# Side-chain swaps in a nanobody against a PhnB-like protein

The target is a PhnB-like domain-containing protein.

Target sequence: MPVTLNPYLNFRGTAREALEFYHAIFGGTLNISTFADFQASESPADADLVMHGQIDGADGLTIMAADVPAHMEYHGISGVSVSISGDDDAVIRGYWNGLSDGATVLQPLEVAPWGDAFGMLLDRFGASWLVNISGTAA

Starting nanobody, numbered sequentially along the chain: QVQLVESGGGLVQPGGSLRLSCAASRSLSSFVAVGWYRQAPGKERESVASHFALGFSYYADSVKGRFTISRDNAKNTVYLQMNSLKPEDTAVYYCTTMEMGTLVRSWGQGTQVTVSS

Backbone model:
């Protein structure tokens, strides 16, 4: 099988809600398995936590996510951003608009001095996103 | 399709030990979860131990402190070390995996463990 690379996002109990949010934005196929599906929950509170979830979208867009079980350390998502880049303005602005719902916008999606539109946000689940739309070729 | 082959079962006295092996036909890195289930006569199949891609393990309460799941990535093999065996551990033990991406579940054919004097 070819090598793949994609984000794997860890959450404290919100992975299902986050995956459903991203699925509504990016489309594609959503698959989720819980700890109860594998009969591996330590308590009823862990049963519905996401053991592994995955969105497989168009053109190789893949996002994976899971919940960290309640008894394990969780430090949030930090020091990393998910980058979306391309030249399809309408599609990428659609993604930005969806991600912006409930987000903290760090840099509005605007044309930068280098000619691309660029934006940065922290979404409502704590994931950081960078968006770049390539400018018009000369 | 993933093939899983268990070995290492057998007859053992109470208090004894066994190590079960499960050889996978693909790299263990292709699975989000690997685990061991067991089924005793007249009972439902139950989870015994699991290891998840995030690096943590689950153990049923009845085996905690006695059983250890481990893996050897170079051999594509999952192990279950069973210590301080009790007659209640008598069952057919099954290896299982869940594939990354598709989440398709695979099962081995099972290996019999019998704990009896």

Nothing here is measured: every structure and every effect on binding is a computed prediction.

## Trial 1

Is Phe56Asn/Leu103Tyr a gain-of-affinity change to the binder?

No, predicted affinity falls, and the starting design remains the incumbent. There, Phe56 in CDR2 rests against the target's Phe35, Pro69 and Met72, while Leu103 in CDR3 lies on its strand residues Asn31, Ile32 and His52. The variant cannot be placed reliably, so its contacts are unknown. A small amide probably suits the hydrophobic patch poorly, but either swap could be responsible.

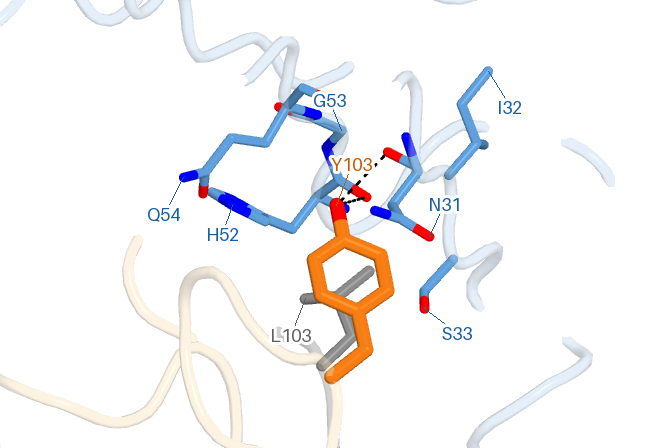
Leu103Tyr, with the old side chain gray, the new one orange, and target residues including Asn31, Ile32 and His52 blue. Here and below, any dashes link polar atoms that lie close in one sampled model; the text counts only contacts that most of the models share.

## Trial 2

Could Tyr58Leu/Met98Ile cost the binder some of its grip?

Yes, the predicted grip loosens greatly. In the incumbent, CDR2's Tyr58 covers the target loop from Gln39 to Ser41, and CDR3's Met98 meets target Ser33 and Phe38. No dependable complex emerges for the variant. Losing a broad ring could hurt, as could replacing flexible methionine with a branched side chain.

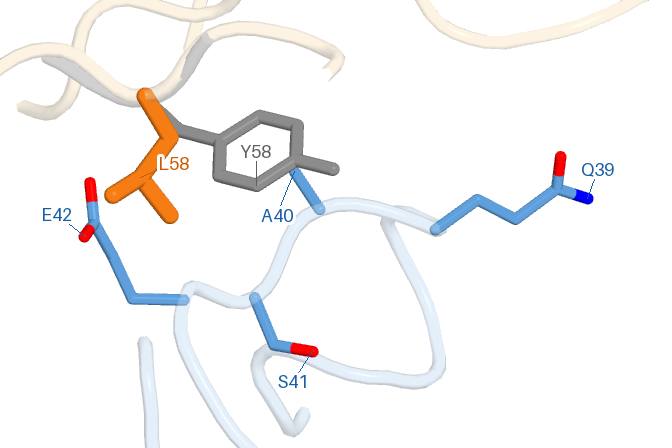
Tyr58Leu beside target Gln39, Ala40, Ser41 and Glu42.

## Trial 3

True or false: would Val32Ala/Leu103Phe outperform the incumbent?

True, it is predicted to bind better, and both swaps carry forward. Ala32 in CDR1 keeps valine's contact with target His52. Phe103 retains leucine's partners and adds target Ser33, Gly53 and Gln54, suggesting that a flat ring covers these strands more fully. Elsewhere, binder Leu54 picks up target Tyr8, Asn10 and Ala66, while binder Gly101 loses its backbone hydrogen bond to target Gln54. Neither swap can be credited alone.

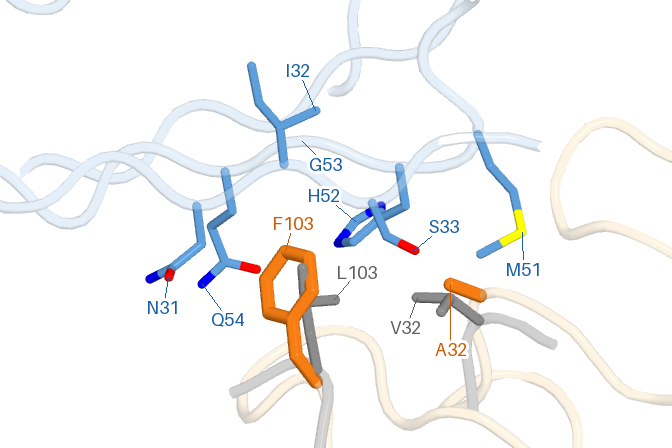
Leu103Phe and Val32Ala against target Asn31 to Ser33 and Met51 to Gln54.

## Trial 4

Is Phe52Tyr/Met98His affinity-enhancing, affinity-reducing or neutral?

Affinity-enhancing, by prediction, and it becomes the incumbent. Tyr52 in CDR2 keeps a ring against target Phe35, Phe38 and Met51, exchanging contact with Ala40 for a hydrogen bond to Gln39. Where Met98 touches target Ser33, Met51 and His52, His98 touches Ser33, Phe38 and Met51 and hydrogen-bonds to the serine. Both swaps add polar pairing while preserving packing, a plausible source of the gain.

Binder Arg105 also gains hydrogen bonds to the target backbone at Asp37 and Phe38. Meanwhile, binder Ser47 loses its bond to the backbone of target Gln39, and binder Leu54 leaves target Tyr8 and Asn10.

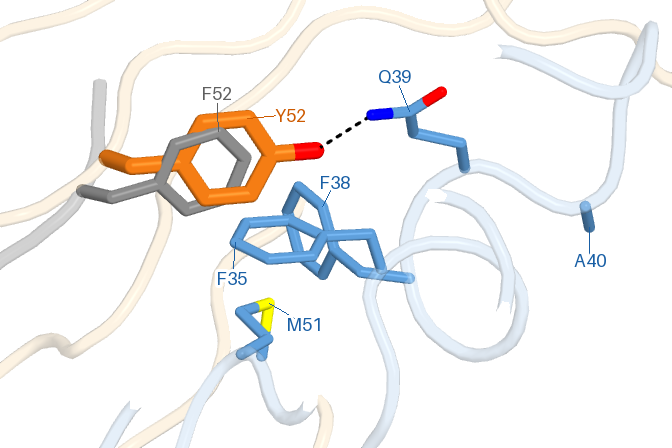
Phe52Tyr among target Phe35, Phe38, Gln39, Ala40 and Met51.

## Trial 5

Were the binder to carry Met100Ser/Phe103His, how would it fare?

Likely far worse than the incumbent. In CDR3, Ser100 keeps methionine's packing and backbone hydrogen bond with target His52 but no longer reaches Tyr8. His103 touches only target Asn31 and Gln54, and binder His98 stops packing against target Ser33. The smaller, more polar pair seems to leave the strands poorly covered.

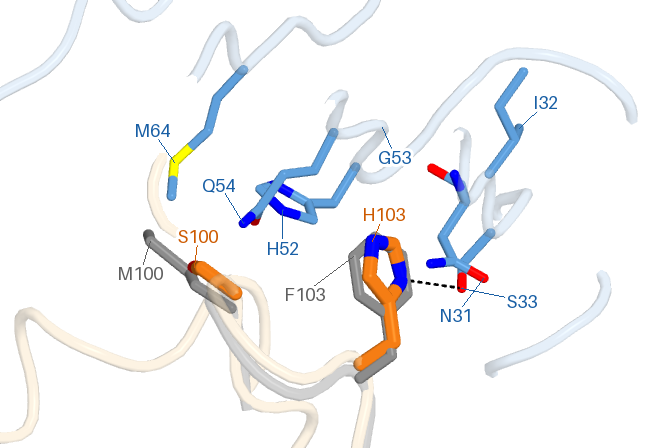
Phe103His and Met100Ser near target Asn31, His52, Gln54 and Met64.

## Trial 6

Does Met100Gln/Phe103Asn bring a gain in affinity?

No, computed affinity drops sharply. Gln100 still touches target His52 but loses the backbone bond to it, along with the contact to target Tyr8. Asn103 trades the ring's broad packing for a hydrogen bond to target Ser33. Binder Gly101 gains a backbone bond to target Asn31, while binder Ser47 slips off target Gln39. The new hydrogen bonds apparently cannot repay the lost nonpolar contact.

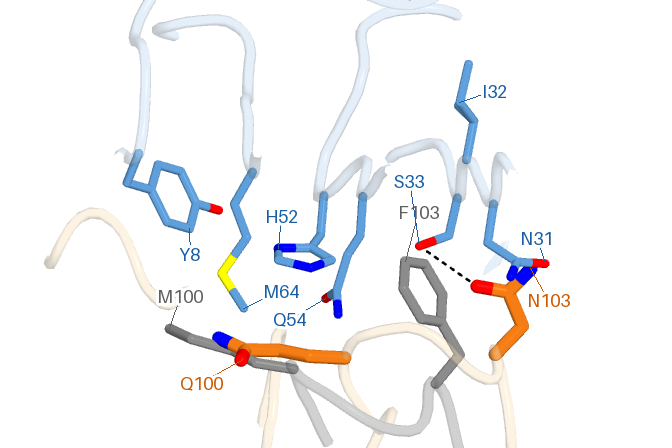
Phe103Asn and Met100Gln near target Tyr8, Asn31, Ser33 and His52.

## Trial 7

Could His98Met weaken the binder's hold?

Yes, the modelled hold loosens, so histidine stays. Methionine meets the same target residues, Ser33, Phe38 and Met51, but lacks the hydrogen bond to Ser33. This reversal isolates one swap from trial 4: histidine contributes in its own right, probably because a ring nitrogen pairs with the serine hydroxyl.

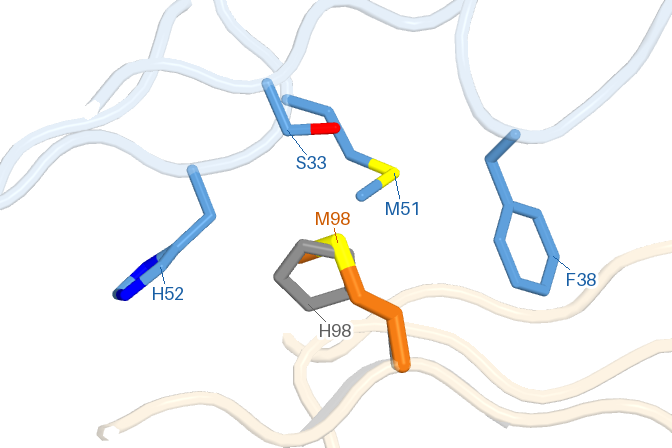
His98Met beside target Ser33, Phe38, Met51 and His52.

## Trial 8

True or false: would Tyr58Glu beat the incumbent at binding?

False, the two are predicted to roughly tie, and tyrosine is kept. In the incumbent, Tyr58 leans on target Gln39 and hydrogen-bonds to target Asp46. Glu58 bonds to that glutamine instead but brings a negative charge close to the aspartate. The new bond may offset the repulsion and the missing ring.

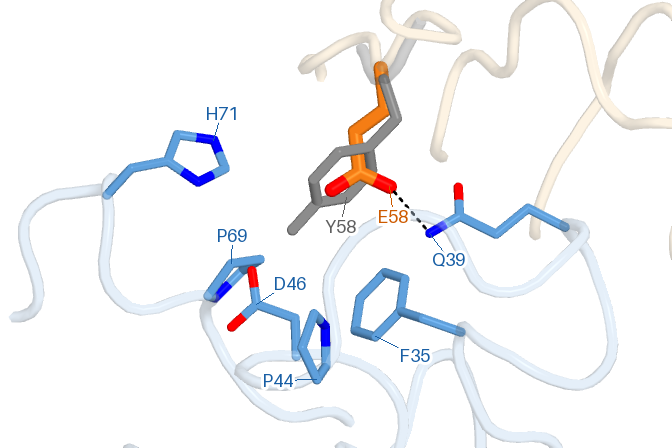
Tyr58Glu with target residues including Gln39, Pro44 and Asp46.

## Trial 9

How should Ala33Asn/Ser50Asn be classified: affinity-enhancing, affinity-reducing or neutral?

Strongly affinity-reducing, according to the prediction. The incumbent's Ala33 in CDR1 and Ser50 in CDR2 both sit against target Phe38, and the alanine also touches target Met51. The variant's placement is too uncertain to read contacts from. One reasonable inference is that larger amides crowd the space the target's ring occupies.

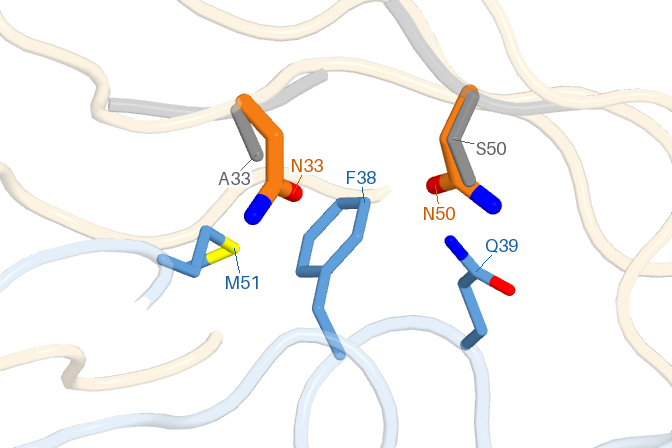
Ala33Asn and Ser50Asn laid onto the earlier design's pose, near target Phe38, Gln39 and Met51.

## Trial 10

How would a binder bearing Phe56Tyr/Phe103Leu compare with the incumbent?

It is expected to bind far worse. Tyr56 keeps target Phe35, Pro69 and Met72 but loses His71. Leu103 holds target Asn31 to Ser33 and gives up His52 to Gln54. Binder Leu54 shifts from target Val68 to Tyr8, binder Gly101 gains a backbone bond to target Asn31, and binder His98 loses packing with target Ser33. Reduced strand coverage is a likely cause, though the added hydroxyl may share the blame.

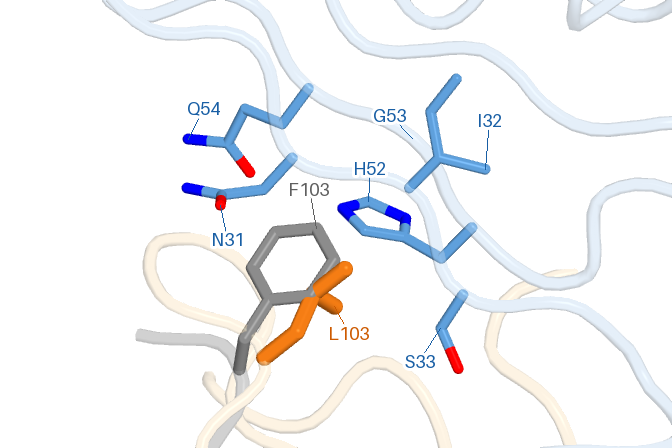
Phe103Leu over target Asn31 to Ser33 and His52 to Gln54.

## Trial 11

Is Tyr52Glu/Gly101Ser an affinity-raising pair of swaps?

No, predicted affinity is much lower. The incumbent's Tyr52 nestles among target Phe35, Phe38 and Met51, whereas Gly101 in CDR3 only grazes target Gln54. The variant yields no trustworthy binding arrangement. Burying a carboxylate in that hydrophobic cluster would probably be costly, but serine's share is unknown.

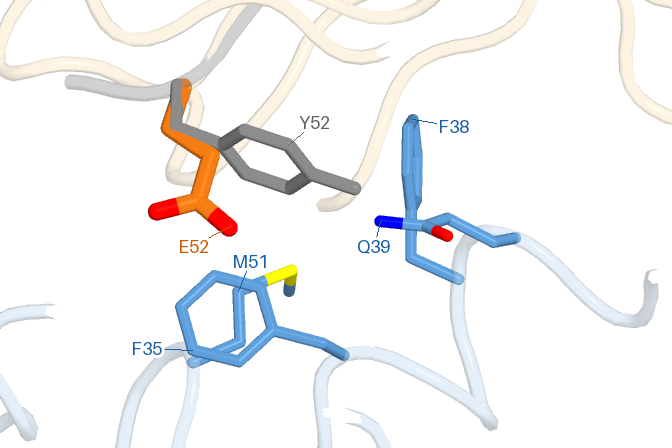
Tyr52Glu laid onto the earlier design's pose, among target Phe35, Phe38, Gln39 and Met51.

## Trial 12

Might Leu54Met/Phe56Trp loosen the binder's grip?

No, the computed grip stays about the same, and the incumbent stands. In CDR2, Leu54 rests on target Val68, while Met54 merely brushes target Tyr8 and Asn10. Trp56 keeps target Phe35, Pro69 and Met72 and exchanges His71 for Val68. The larger ring may make up for the contact lost with leucine.

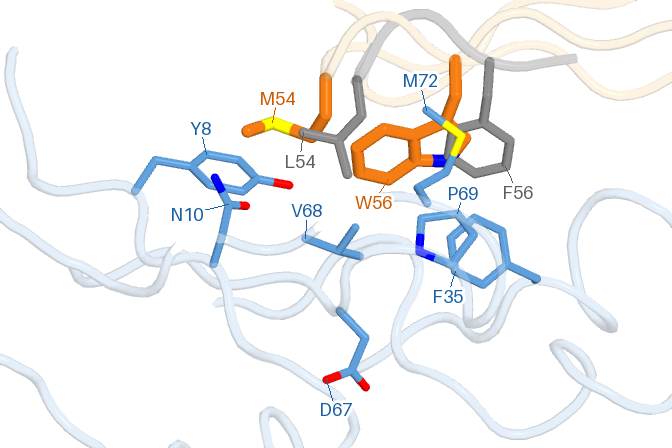
Phe56Trp and Leu54Met near target Tyr8, Asn10, Phe35, Val68, Pro69 and Met72.

## Trial 13

True or false: would Phe103Asp/Arg105Lys bind better than the incumbent?

False, it is predicted to underperform. Asp103 replaces the ring's packing with a hydrogen bond to target Asn31. Lys105 in CDR3 preserves arginine's packing and bond with target Phe38 but misses the backbone of Asp37, perhaps because an amine spans less than a guanidinium group. Binder Met100 also loses its backbone bond to target His52, while binder Leu54 gains target Ala66. The contacts do not explain why this loss is milder than in trial 6.

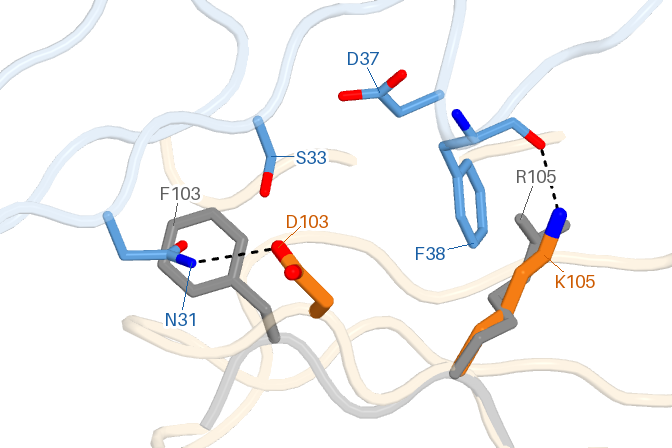
Phe103Asp and Arg105Lys near target Asn31, Ser33, Asp37 and Phe38, with the old binder laid onto the new pose.

## Trial 14

Does Thr96Arg enhance affinity, reduce it or leave it unchanged?

It reduces predicted affinity. Thr96 in CDR3 touches target Phe38, and Arg96 adds a hydrogen bond to that residue's backbone. However, binder Arg105 loses both its packing and its bond there. The two arginines seem to compete for one site.

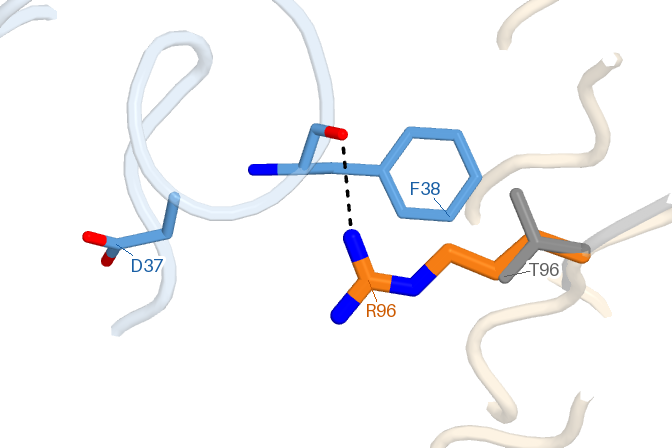
Thr96Arg beside target Asp37 and Phe38.

## Trial 15

With Phe103Leu/Arg105Gln, how would the binder fare against the target?

Likely much worse than the incumbent. Leu103 reaches only target Asn31 and His52. Gln105 still lies against target Phe38 but forfeits arginine's hydrogen bonds to the target backbone. Either loss could matter, although the shrunken footprint of leucine echoes trial 10.

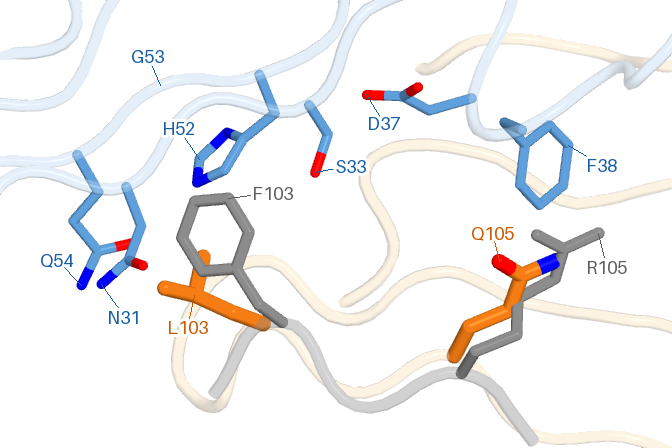
Phe103Leu and Arg105Gln near target Asn31, Asp37, Phe38 and His52.

## Trial 16

Is Gly101Arg a gain-of-affinity swap?

Yes, predicted affinity improves, and the swap is kept. Where glycine only skims target Gln54, Arg101 hydrogen-bonds to it through the binder's backbone. Its long side chain also reaches target Thr4, packing against it and forming a hydrogen bond. The gain probably comes from extending the interface while leaving existing contacts intact.

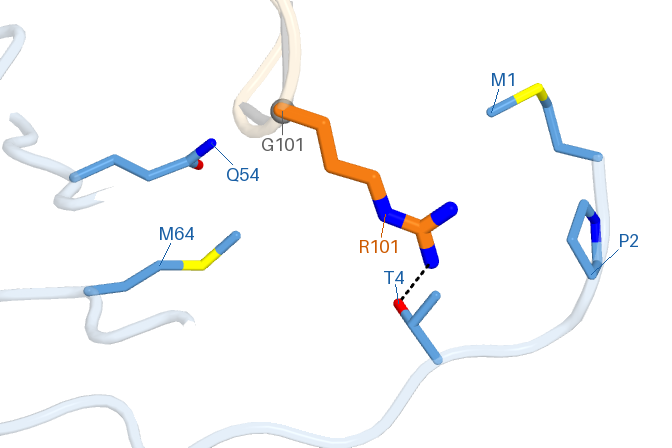
Gly101Arg with target Met1, Pro2, Thr4, Gln54 and Met64.

## What the target wants

The best design carries Val32Ala/Phe52Tyr/Met98His/Gly101Arg/Leu103Phe. It is predicted to bind far better than the start, and its interface is modelled with confidence.

Final sequence: QVQLVESGGGLVQPGGSLRLSCAASRSLSSFAAVGWYRQAPGKERESVASHYALGFSYYADSVKGRFTISRDNAKNTVYLQMNSLKPEDTAVYYCTTHEMRTFVRSWGQGTQVTVSS

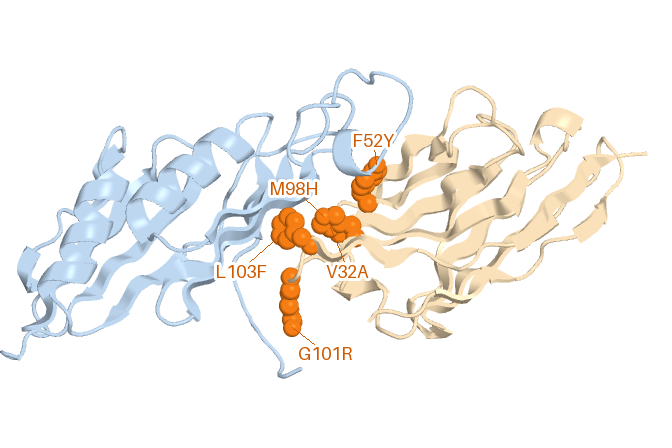
The final complex, with the target pale blue, the binder pale orange, and side chains that differ from the start as orange spheres.

The predictions favor a binder that surrounds target Phe38 with small side chains at 33, 50 and 96, and with residues that both pack and hydrogen-bond. Of these, Tyr52 bonds to target Gln39, His98 to target Ser33, and Arg105 and framework Tyr37 to the target backbone. Along the target's strands, they favor binder Phe103 and Met100, with Arg101 reaching out to target Thr4. Among the adopted swaps, only those at 98 and 101 are tested alone.

There is some latitude at binder position 58, where glutamate matches tyrosine, and at 56, where tryptophan paired with Met54 serves about as well as phenylalanine. The predictions, mostly from paired swaps, argue against smaller or more polar residues at 100 and 103, added bulk at 33 and 50, negative charge at 52, and an arginine at 96 that competes with Arg105.